Target, PAAR motif-containing protein from Bacteria (possibly one domain of it): MSDLVIIDGDQAMFMTAFGAAIVLVGPGKLSGTGKSTINGKKICLEGDEKKVEVPGCMYTTPQYIIPGIGTLKIDALGGDQTSKNVKDSGKGIILKGGQFTAKFEVQSPAKDPSVAPAPPQPDSTSSYSGQGNFITTNTKVKAD
Starting design, an 88-residue minibinder: QKFYEEFDEEDYEDFFDDEEFREIFEEFAEMVENGELSENFRKQLKKFLKFGLKEIKKRFKGNIELQRKMFIQVLKALIAYLKYIISQ

In silico complex, binder last:
């Protein structure tokens, strides 16, 4: 299935729900490493998504209501988000597709204050899984 | 429109009897209105805060004072966060 090619400067958008957690998300930025260009922008290749990070995002869960902080990342591209027949530099090309799997890595845990007089208890979960999608300025060029 | 007008008044109406809550809520609201935050960020912030309030009311059902104290803690954390990102 063909779809729009993701290019340098395109955005990764994250859904707010990460399992039990809700995250105050922001957009990630793709940097393309392909040799081919579209509108003067390098195309994005498999592996380029691994460099996307959005640090400093707040999160909370039903149990840990005092917000914590963590980093948004792309965990895995969806099956419809890599080219099958066309490659650049020996790697598949990132396509818009549907959704990628996202990961939220906890850096400063949210806390549960309801255990008073004990100190607020930190969330022991190190990461939460979620989803996101790409937004591209490329409106014309597809690959498959 | 003011950020807090997008909330159901029933969600936090009972908290406004408290002076500390009014002061903290007003500080938060002014930062959101004056912080030159993008429309998308304001939308995400609204969803984030609404989720937190909903969980507080559910978890501490029947205890308005505790609900208010917990919501103040959330607002204080958000104020500190907003000061940081606005200064960047």
């Amino acid at each position: 299935m063909s779809d729009l090619v993701i290019i340098d400067g395109d955005q990764a958008m994250f859904m707010t729900a990460f399992g039990a957690a809700i995250v105050l998300v922001g957009p990630g930025k793709l940097s393309g490493t392909g040799k081919s260009t579209i509108n003067g922008k390098k195309i994005c290749l498999e592996g380029d998504e691994k460099k996307v990070e959005v640090p400093g995002c707040m999160y909370t869960t039903p149990q840990y209501i005092i917000p914590g902080i963590g980093t948004l990342k792309i965990d895995a591209l969806g099956g419809d988000q890599t080219s099958k027949n066309v490659k650049d530099s020996g790697k598949g090309i990132i396509l818009k597709g549907g959704q990628f799997t996202a990961k939220f890595e906890v850096q400063s845990p949210a806390k549960d204050p309801s255990v008073a007089p004990a100190p607020p208890q930190p969330d022991s979960t190190s990461s939460y899984s979620g989803q996101g999608n790409f937004i591209t300025t490329n409106t014309k060029v597809k690959a498959d | 429109q003011k950020f807090y007008e997008e909330f159901d008044e029933e969600d936090y109406e009972d908290f406004f009897d408290d002076e500390e809550f009014r002061e903290i809520f007003e500080e938060f609201a002014e930062m959101v209105e004056n912080g030159e935050l993008s429309e998308n960020f304001r939308k995400q912030l609204k969803k984030f805060l609404k989720f937190g309030l909903k969980e507080i009311k559910k978890r501490f059902k029947g205890n308005i004072e505790l609900q208010r104290k917990m919501f103040i803690q959330v607002l204080k954390a958000l104020i500190a966060y907003l000061k940081y990102i606005i200064s960047q």

The target site was a largely apolar surface. Strand residues Gly56, Cys57, Met58, Tyr59 and Ile69 lay beside loops carrying Ile22, Val23, Leu24, Val25, Thr60 to Gln63, Ile65 to Pro67, and Asp112 to Ser114.

The binder met it with helices 4 and 5. In helix 4, Phe48 reached Leu24, Met58, Tyr59, Thr60 and Pro67 of the target, and Phe51 covered Ile22 and Thr60 to Pro62. Arg59 supplied most of the polar contacts. In helix 5, Val74 and Ala77 lay against target Pro67, and Tyr81 sat near Met58.

No binding was measured: the structures were modelled, and whether an edit helped, hurt or did neither was also decided by computation. Each variant was built on the best design so far, called the baseline, and replaced it only if predicted to be better.

## Variant 1: p.Tyr81Ile

Tyr81, in helix 5, contacted target Met58, and its side chain hydrogen-bonded to the backbone of target Gly56. The edit put a branched aliphatic side chain there.

The likely effect of p.Tyr81Ile was that binding got weaker, and the baseline stayed. The model gave no reliable placement for Ile81. Isoleucine cannot make a side-chain hydrogen bond, so losing the one to Gly56 was a probable cost.

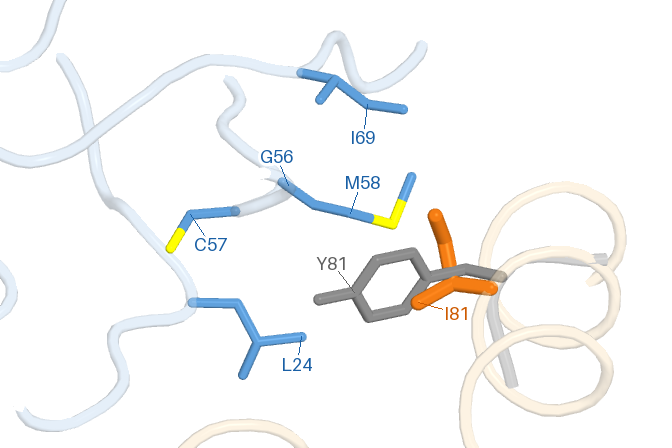
Close-up of p.Tyr81Ile laid onto the earlier design's pose, near target Gly56, Met58 and Ile69, with the old side chain gray, the new one orange and the target's residues blue. These views use one predicted model apiece and draw its polar contacts as dashes; the description keeps to bonds found in a majority of the models.

## Variant 2: p.Arg59Tyr

Arg59, near the end of helix 4, formed a salt bridge with target Asp112 and hydrogen bonds to Ser114 and to the backbone of Pro62 and Gln63. The edit exchanged it for an aromatic residue.

What p.Arg59Tyr was predicted to do to binding was weaken it; the baseline was kept. Tyr59 had no dependable modelled position. Tyrosine lacks the positive charge that had faced Asp112, which may explain the loss.

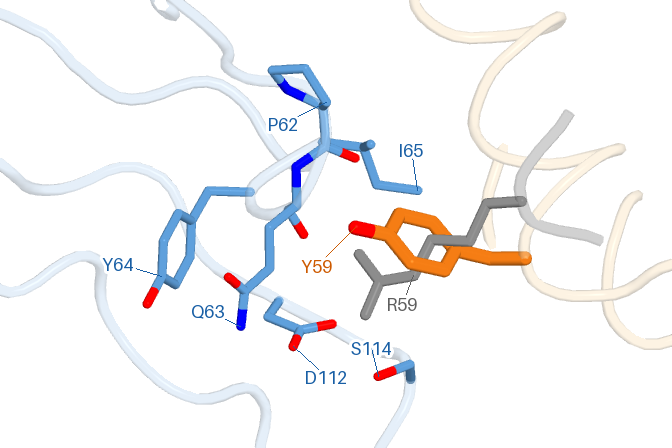
Close-up of p.Arg59Tyr near target Pro62, Gln63, Asp112 and Ser114.

## Variant 3: p.Glu55Trp

Glu55, in helix 4, rested against target Pro62. Tryptophan replaced its acidic side chain with a large aromatic one.

p.Glu55Trp was predicted to be unfavorable for binding, so the baseline did not change. Trp55 could not be placed reliably, and the single contact of Glu55 did not explain the result.

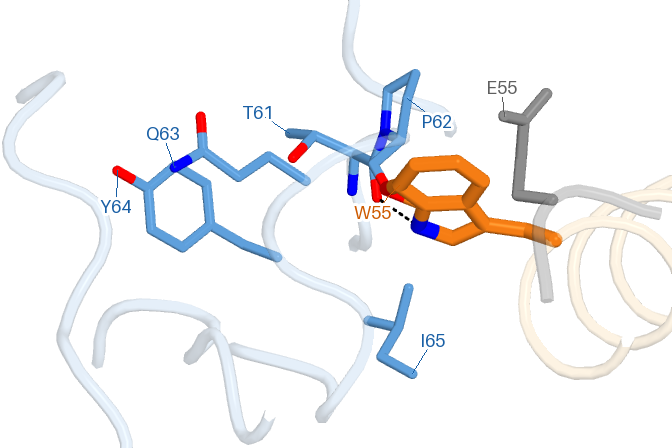
Close-up of p.Glu55Trp near target Thr61, Pro62 and Ile65.

## Variant 4: p.Arg59Ile with p.Val74Trp

The first edit returned to Arg59 and its polar contacts with the target's Asp112, Ser114, Pro62 and Gln63. The second enlarged Val74, the helix 5 residue lying against target Pro67.

p.Arg59Ile and p.Val74Trp, when placed together in the baseline, were predicted to shift binding unfavorably, and neither was kept. No trustworthy contacts emerged for either new residue. Isoleucine, like tyrosine before it, removed the charge at 59, but the share owed to Trp74 remained unknown.

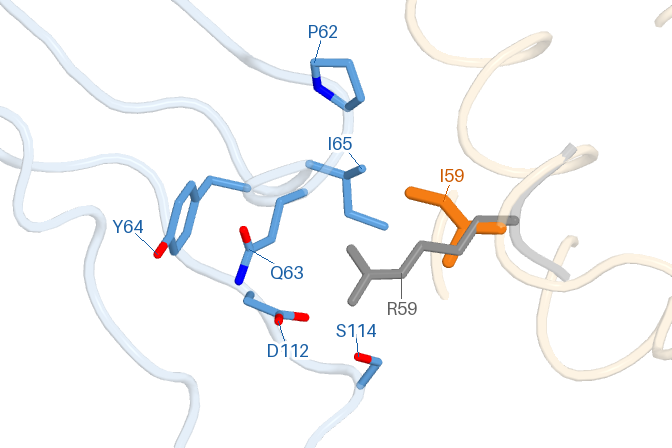
Close-up of p.Arg59Ile laid onto the earlier design's pose, near target Pro62, Gln63, Asp112 and Ser114.

## Variant 5: p.Gln44Leu with p.Arg59Ala

Gln44, early in helix 4, touched target Val25. Arg59 still held its salt bridge and hydrogen bonds. The edits made position 44 apolar and cut position 59 back to a methyl group.

Engineered into the baseline, the pair was predicted to loosen binding to the target, and the baseline stood. The model settled on no clear position for Leu44 or Ala59. Alanine could not replace arginine's polar contacts, a plausible cost, though the pair was not separated.

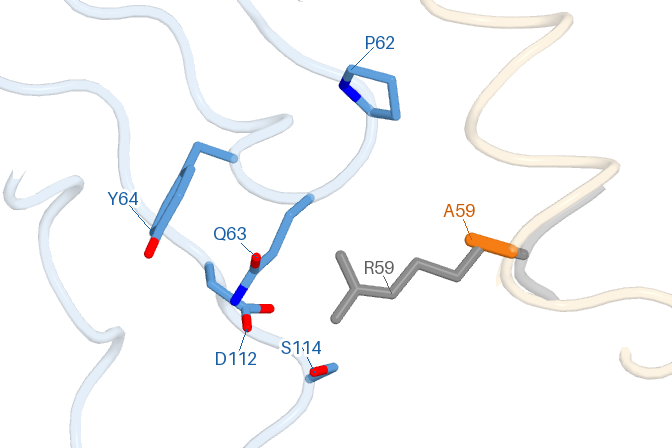
Close-up of p.Arg59Ala near target Pro62, Gln63, Asp112 and Ser114.

## Variant 6: p.Phe48Ala with p.Phe51Tyr

Both edits fell on helix 4 aromatics. Phe48 spanned target Leu24, Met58, Tyr59, Thr60 and Pro67; Phe51 met Ile22, Thr60, Thr61 and Pro62. One ring was removed and the other gained a hydroxyl.

The likely effect of p.Phe48Ala and p.Phe51Tyr together was that binding got weaker, and the baseline remained. Neither replacement was placed with any certainty. Alanine is far too small to cover what Phe48 had covered, which probably contributed, but the effect of Tyr51 was not isolated.

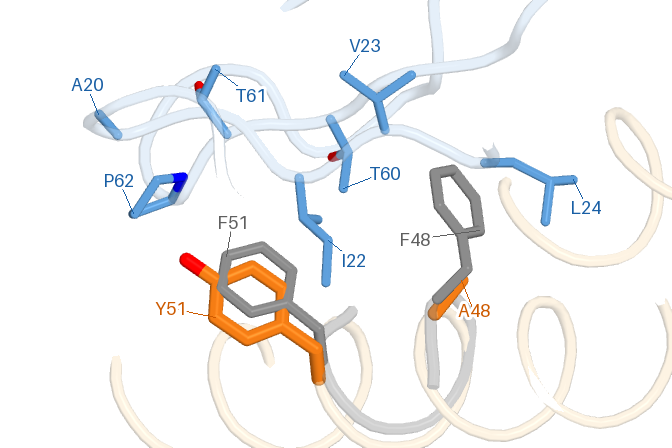
Close-up of p.Phe48Ala and p.Phe51Tyr laid onto the earlier design's pose, near target Ile22, Leu24, Thr60 and Pro62.

## Variant 7: p.Arg59Lys with p.Tyr84Trp

Here Arg59, with the same polar contacts, became lysine. Tyr84, late in helix 5, had no steady contact with the target and became tryptophan.

What p.Arg59Lys and p.Tyr84Trp were predicted to do to binding was strengthen it, by a large margin. Both edits were carried into a new baseline. Lys59 now lay against target Gln63 and Ile65, Trp84 reached Gly56, and Tyr81 gained Ile69. Lysine kept the positive charge, and tryptophan added aromatic surface; either could have helped, and the pair was never split.

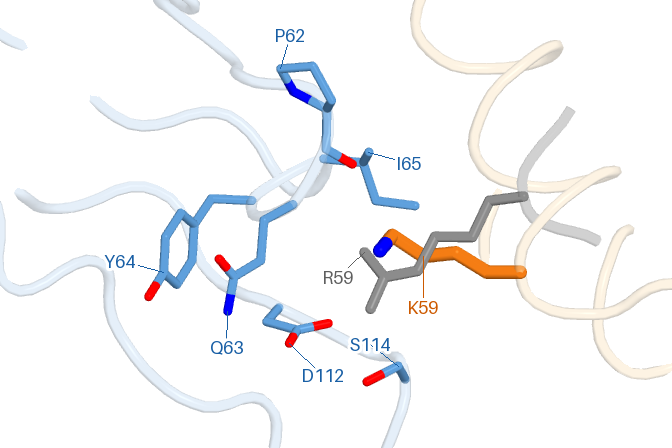
Close-up of p.Arg59Lys near target Gln63, Ile65, Asp112 and Ser114.

## Variant 8: p.Tyr81Asn

In the new baseline Tyr81 touched target Leu24, Gly56, Cys57, Met58 and Ile69, and kept its hydrogen bond to the Gly56 backbone. Asparagine is polar but smaller, with no ring.

p.Tyr81Asn was predicted to be unfavorable for binding, and the baseline was retained. Asn81 kept only Met58 and Ile69. New contacts appeared elsewhere, including a hydrogen bond from Lys59 to the backbone of Gln63, but they evidently did not compensate. Losing both the ring and the Gly56 hydrogen bond was the likely reason.

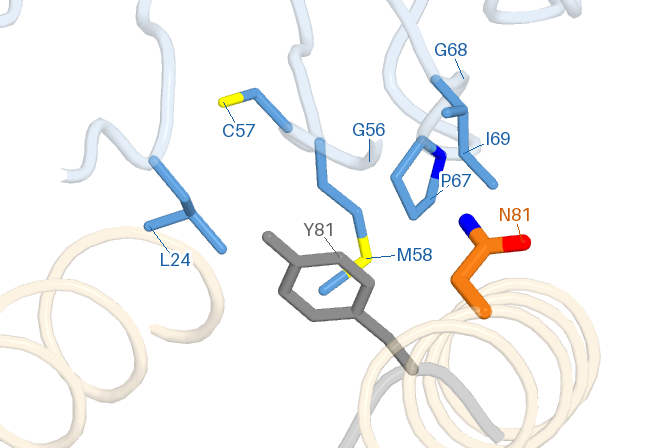
Close-up of p.Tyr81Asn near target Leu24, Gly56, Met58 and Ile69.

## Variant 9: p.Leu45Ile

Leu45, in helix 4, made only marginal contact with target Leu24. The edit changed the side chain's shape but not its apolar character.

p.Leu45Ile, when placed in the baseline, was predicted to shift binding favorably, and it was carried forward. Ile45 made the same faint contact with Leu24, so the contacts did not account for the gain.

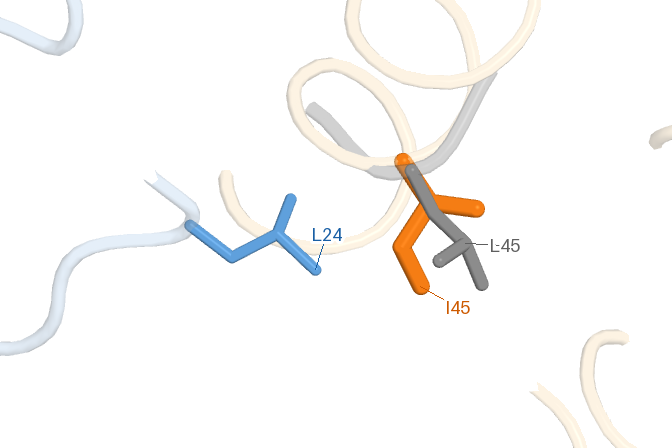
Close-up of p.Leu45Ile near target Leu24.

## Variant 10: p.Phe60Pro with p.Leu78Gln

Phe60, in the loop after helix 4, contacted target Ser114. Leu78, in helix 5, grazed target Leu24 and Met58. The edits introduced a rigid proline and a polar amide.

Engineered into the baseline, p.Phe60Pro and p.Leu78Gln were predicted to loosen binding severely, and both were dropped. The model offered no firm position for either residue. An amide facing two apolar target residues was one possible cause; the proline's part could not be judged.

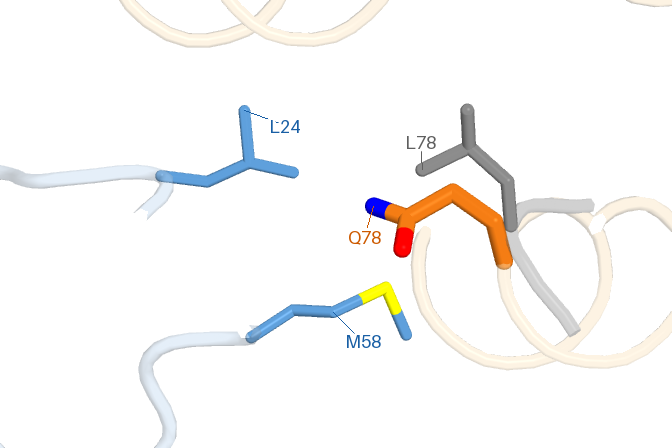
Close-up of p.Leu78Gln laid onto the earlier design's pose, near target Leu24 and Met58.

## Variant 11: p.Gly52Ala with p.Ala77Glu

Gly52, within helix 4, had no steady target contact. Ala77, in helix 5, lay against target Pro67. The edits added a methyl group at one and an acidic side chain at the other.

The likely effect of p.Gly52Ala and p.Ala77Glu together was that binding got stronger, and both entered the baseline. Glu77 still met Pro67 and Ala52 still touched nothing. Phe41 now contacted Leu24 and Glu55 added Ile65, while Lys59 lost Ile65. Alanine favors helix more than glycine does, which may have steadied helix 4, but credit could not be divided.

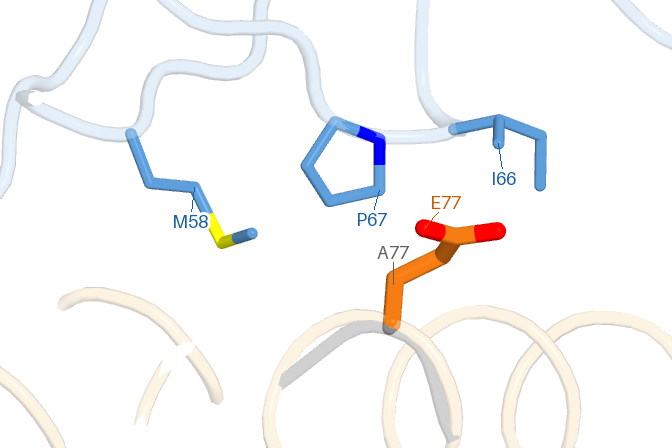
Close-up of p.Ala77Glu near target Met58, Ile66 and Pro67.

## Variant 12: p.Glu55Val with p.Tyr81Asp

Glu55 touched target Pro62 and Ile65. Tyr81 met Leu24, Gly56, Met58 and Ile69 and kept its hydrogen bond to the Gly56 backbone. Valine and aspartate took their places.

What p.Glu55Val and p.Tyr81Asp were predicted to do to binding was weaken it greatly; the baseline was unchanged. Neither new residue had a reliable placement. Losing the tyrosine ring from an apolar patch was a likely contributor, as with the earlier edits at 81, but valine's effect was not separated.

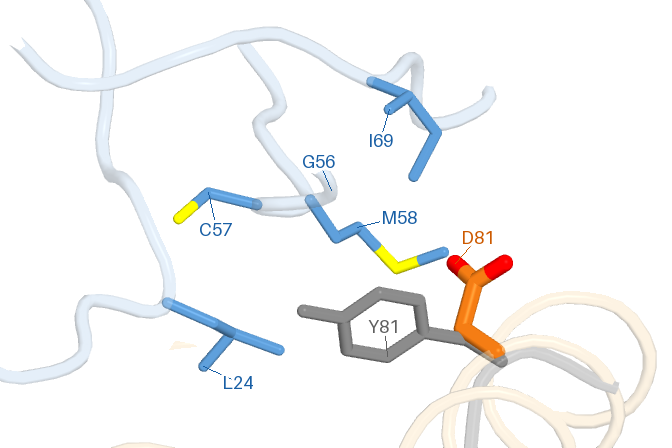
Close-up of p.Tyr81Asp laid onto the earlier design's pose, near target Leu24, Gly56, Met58 and Ile69.

## Variant 13: p.Leu78Glu

Leu78 still made slight contact with target Leu24 and Met58. This edit, made alone, gave it a negative charge.

p.Leu78Glu was predicted to be highly unfavorable for binding, and the baseline held. Glu78 grazed the same two residues, while Phe48 lost Ile22 and Tyr81 lost Ile69. A charge beside apolar Leu24 and Met58 was the probable problem.

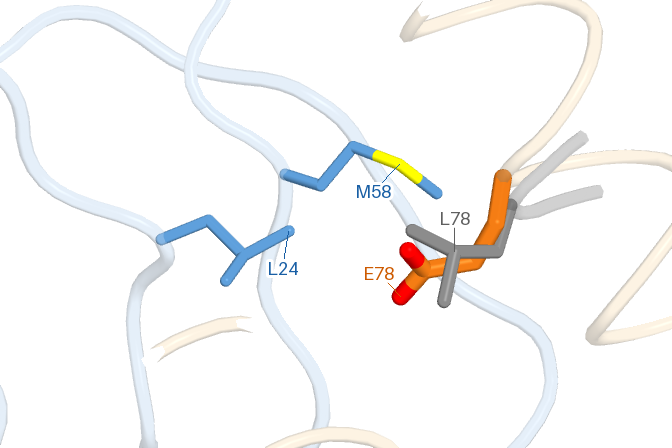
Close-up of p.Leu78Glu near target Leu24 and Met58.

## Variant 14: p.Phe48Tyr with p.Lys59Tyr

Phe48 now covered target Ile22, Leu24, Met58, Tyr59, Thr60 and Pro67, and Lys59 contacted Ser114. Both became tyrosine.

p.Phe48Tyr and p.Lys59Tyr, when placed in the baseline, were predicted to shift binding very unfavorably, and neither was adopted. The new side chains had no dependable positions. Tyr59 again removed a positive charge, a possible cause, whereas the added hydroxyl at 48 was not tested alone.

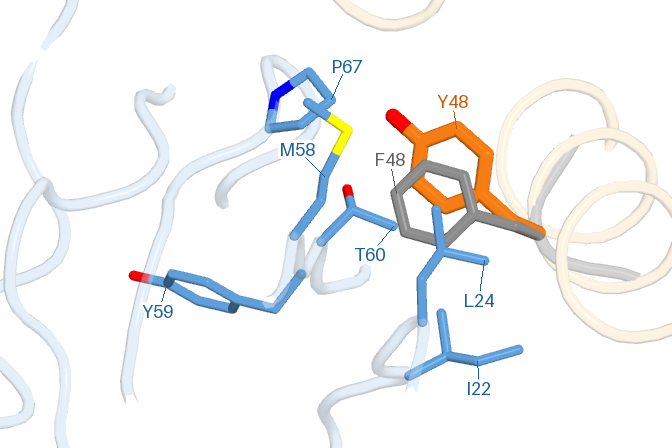
Close-up of p.Phe48Tyr laid onto the earlier design's pose, near target Ile22, Leu24, Met58 and Pro67.

## Variant 15: p.Leu78Gln

This edit, seen earlier beside p.Phe60Pro, was now made alone. Leu78 still brushed target Leu24 and Met58.

Engineered into the baseline, the p.Leu78Gln mutation was predicted to loosen binding to the target by a large margin, and the baseline stayed. Gln78 had no clear modelled position. Polarity next to an apolar patch again seemed the likeliest fault, this time without a second edit to confuse matters.

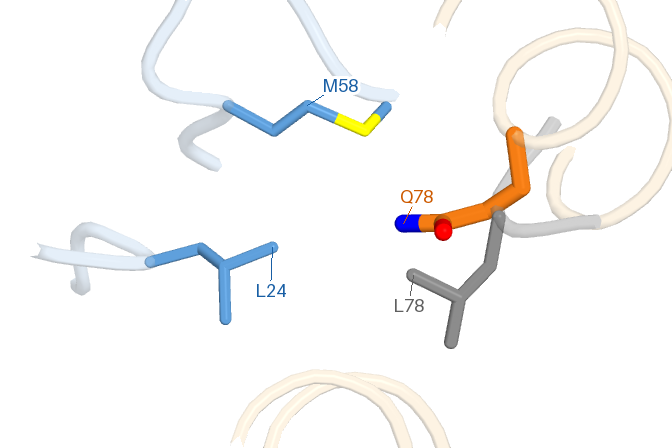
Close-up of p.Leu78Gln near target Leu24 and Met58.

## Variant 16: p.Phe41Leu with p.Gln44Asp

Phe41, at the start of helix 4, lay against target Leu24. Gln44 touched Thr16 and Val25, with a side-chain hydrogen bond to the Val25 backbone. The edits removed a ring and introduced a charge.

The likely effect of p.Phe41Leu and p.Gln44Asp together was that binding got much weaker, and the baseline was kept. Leu41 lost steady contact, Asp44 kept only Thr16, and Tyr81 lost Gly56. The missing Val25 hydrogen bond may have mattered, but the two edits were not separated.

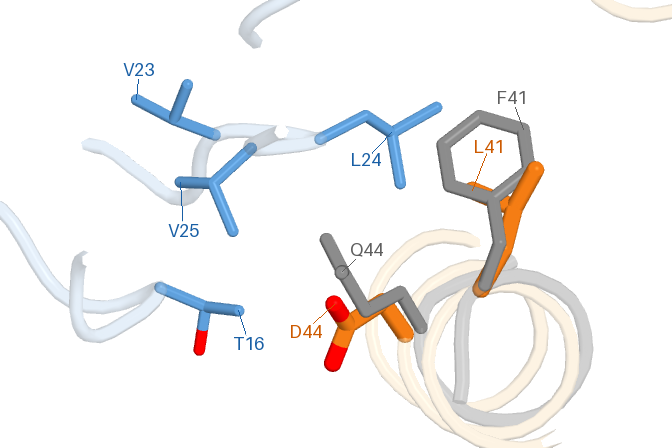
Close-up of p.Phe41Leu and p.Gln44Asp near target Thr16, Leu24 and Val25.

## Variant 17: p.Gln44Ile with p.Phe48Ala

Gln44 had its Thr16 and Val25 contacts and the Val25 backbone hydrogen bond; Phe48 had its broad contact from Ile22 to Pro67. The edits made one position aliphatic and trimmed the other.

What p.Gln44Ile and p.Phe48Ala were predicted to do to binding was weaken it severely, leaving the baseline in place. Neither residue was placed reliably. Alanine's small size at 48 was a probable factor, with the share of Ile44 unresolved.

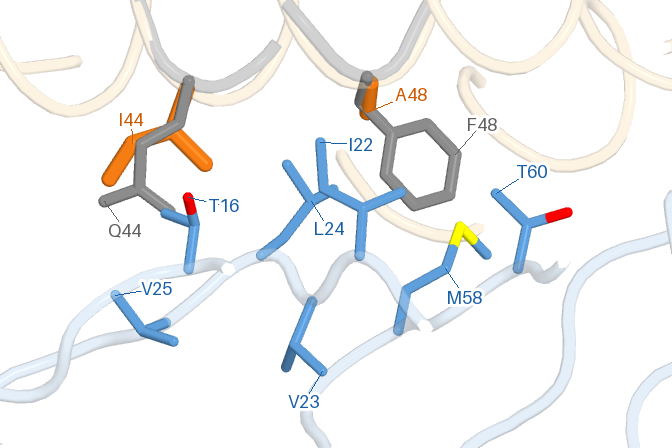
Close-up of p.Gln44Ile and p.Phe48Ala laid onto the earlier design's pose, near target Thr16, Leu24, Val25 and Met58.

## Variant 18: p.Leu78Val

Leu78 made its usual light contact with target Leu24 and Met58. Valine shortened it but kept it apolar.

p.Leu78Val was predicted to be neutral for binding, so the baseline kept its leucine. Val78 grazed only Met58. Its apolar character probably made it tolerable where glutamine and glutamate were not.

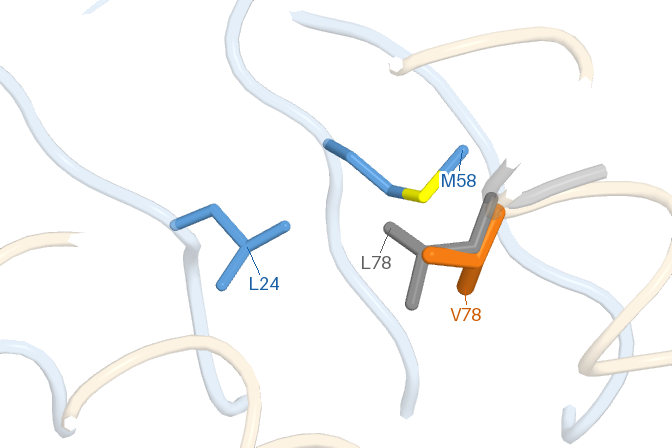
Close-up of p.Leu78Val near target Leu24 and Met58.

## Variant 19: p.Ile56Phe

Ile56, in helix 4, contacted target Ile65. Phenylalanine kept the position apolar but enlarged it.

p.Ile56Phe, when placed in the baseline, was predicted to shift binding very unfavorably, and it was not kept. Phe56 still met Ile65, but Phe48 lost Ile22. The larger ring may have disturbed the neighboring fit.

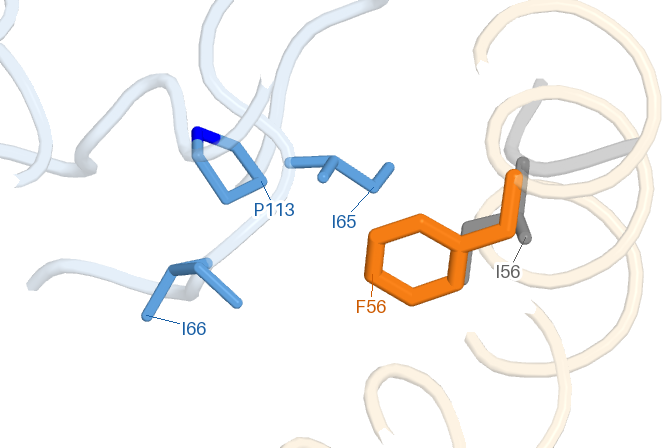
Close-up of p.Ile56Phe near target Ile65, Ile66 and Pro113.

## Final design

The best design was the baseline set by variant 11, carrying p.Leu45Ile, p.Gly52Ala, p.Arg59Lys, p.Ala77Glu and p.Tyr84Trp. It was predicted to bind far better than the start.

Final design: QKFYEEFDEEDYEDFFDDEEFREIFEEFAEMVENGELSENFRKQIKKFLKFALKEIKKKFKGNIELQRKMFIQVLKELIAYLKWIISQ

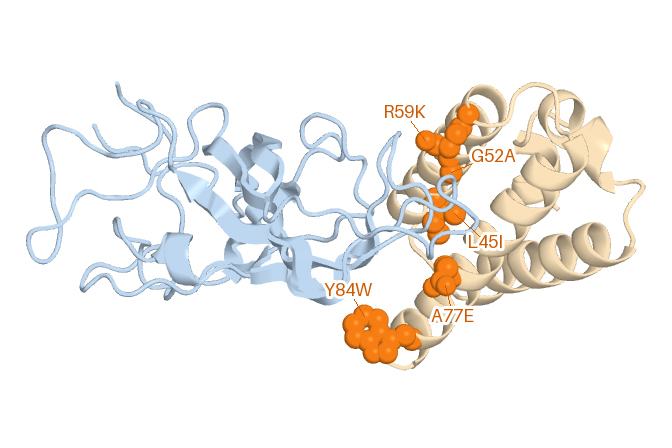
The whole final complex, with the target pale blue, the binder pale orange and the side chains that differ from the start shown as orange spheres.

## What this target wants from a binder

The predictions favored an aromatic residue with a hydrogen-bonding group at binder position 81. Tyrosine there met target Leu24, Gly56, Met58 and Ile69, and isoleucine and asparagine were each worse alone. Position 78 needed a modest apolar side chain: leucine and valine were equivalent, while glutamine and glutamate cost a great deal. Isoleucine suited position 56 against target Ile65, and phenylalanine did not.

Position 59 appeared to want a positive charge. Tyrosine failed there alone, and lysine came with a large gain, though alongside Trp84. Glutamate was the better choice over tryptophan at 55, for reasons the contacts did not show.

Other lessons were less certain because edits came together. Phe48 had the broadest contact, and every variant that changed it was predicted to be worse. The same held for Gln44, with its hydrogen bond to the Val25 backbone. Keeping both was the safer course, as it was for Phe41, Phe51 and Phe60, each changed only once and in company. Glu77 and Ala52 were favorable as a pair. What the predictions most clearly advised against was placing polar or charged groups against Leu24 and Met58, or giving up the tyrosine beside Gly56.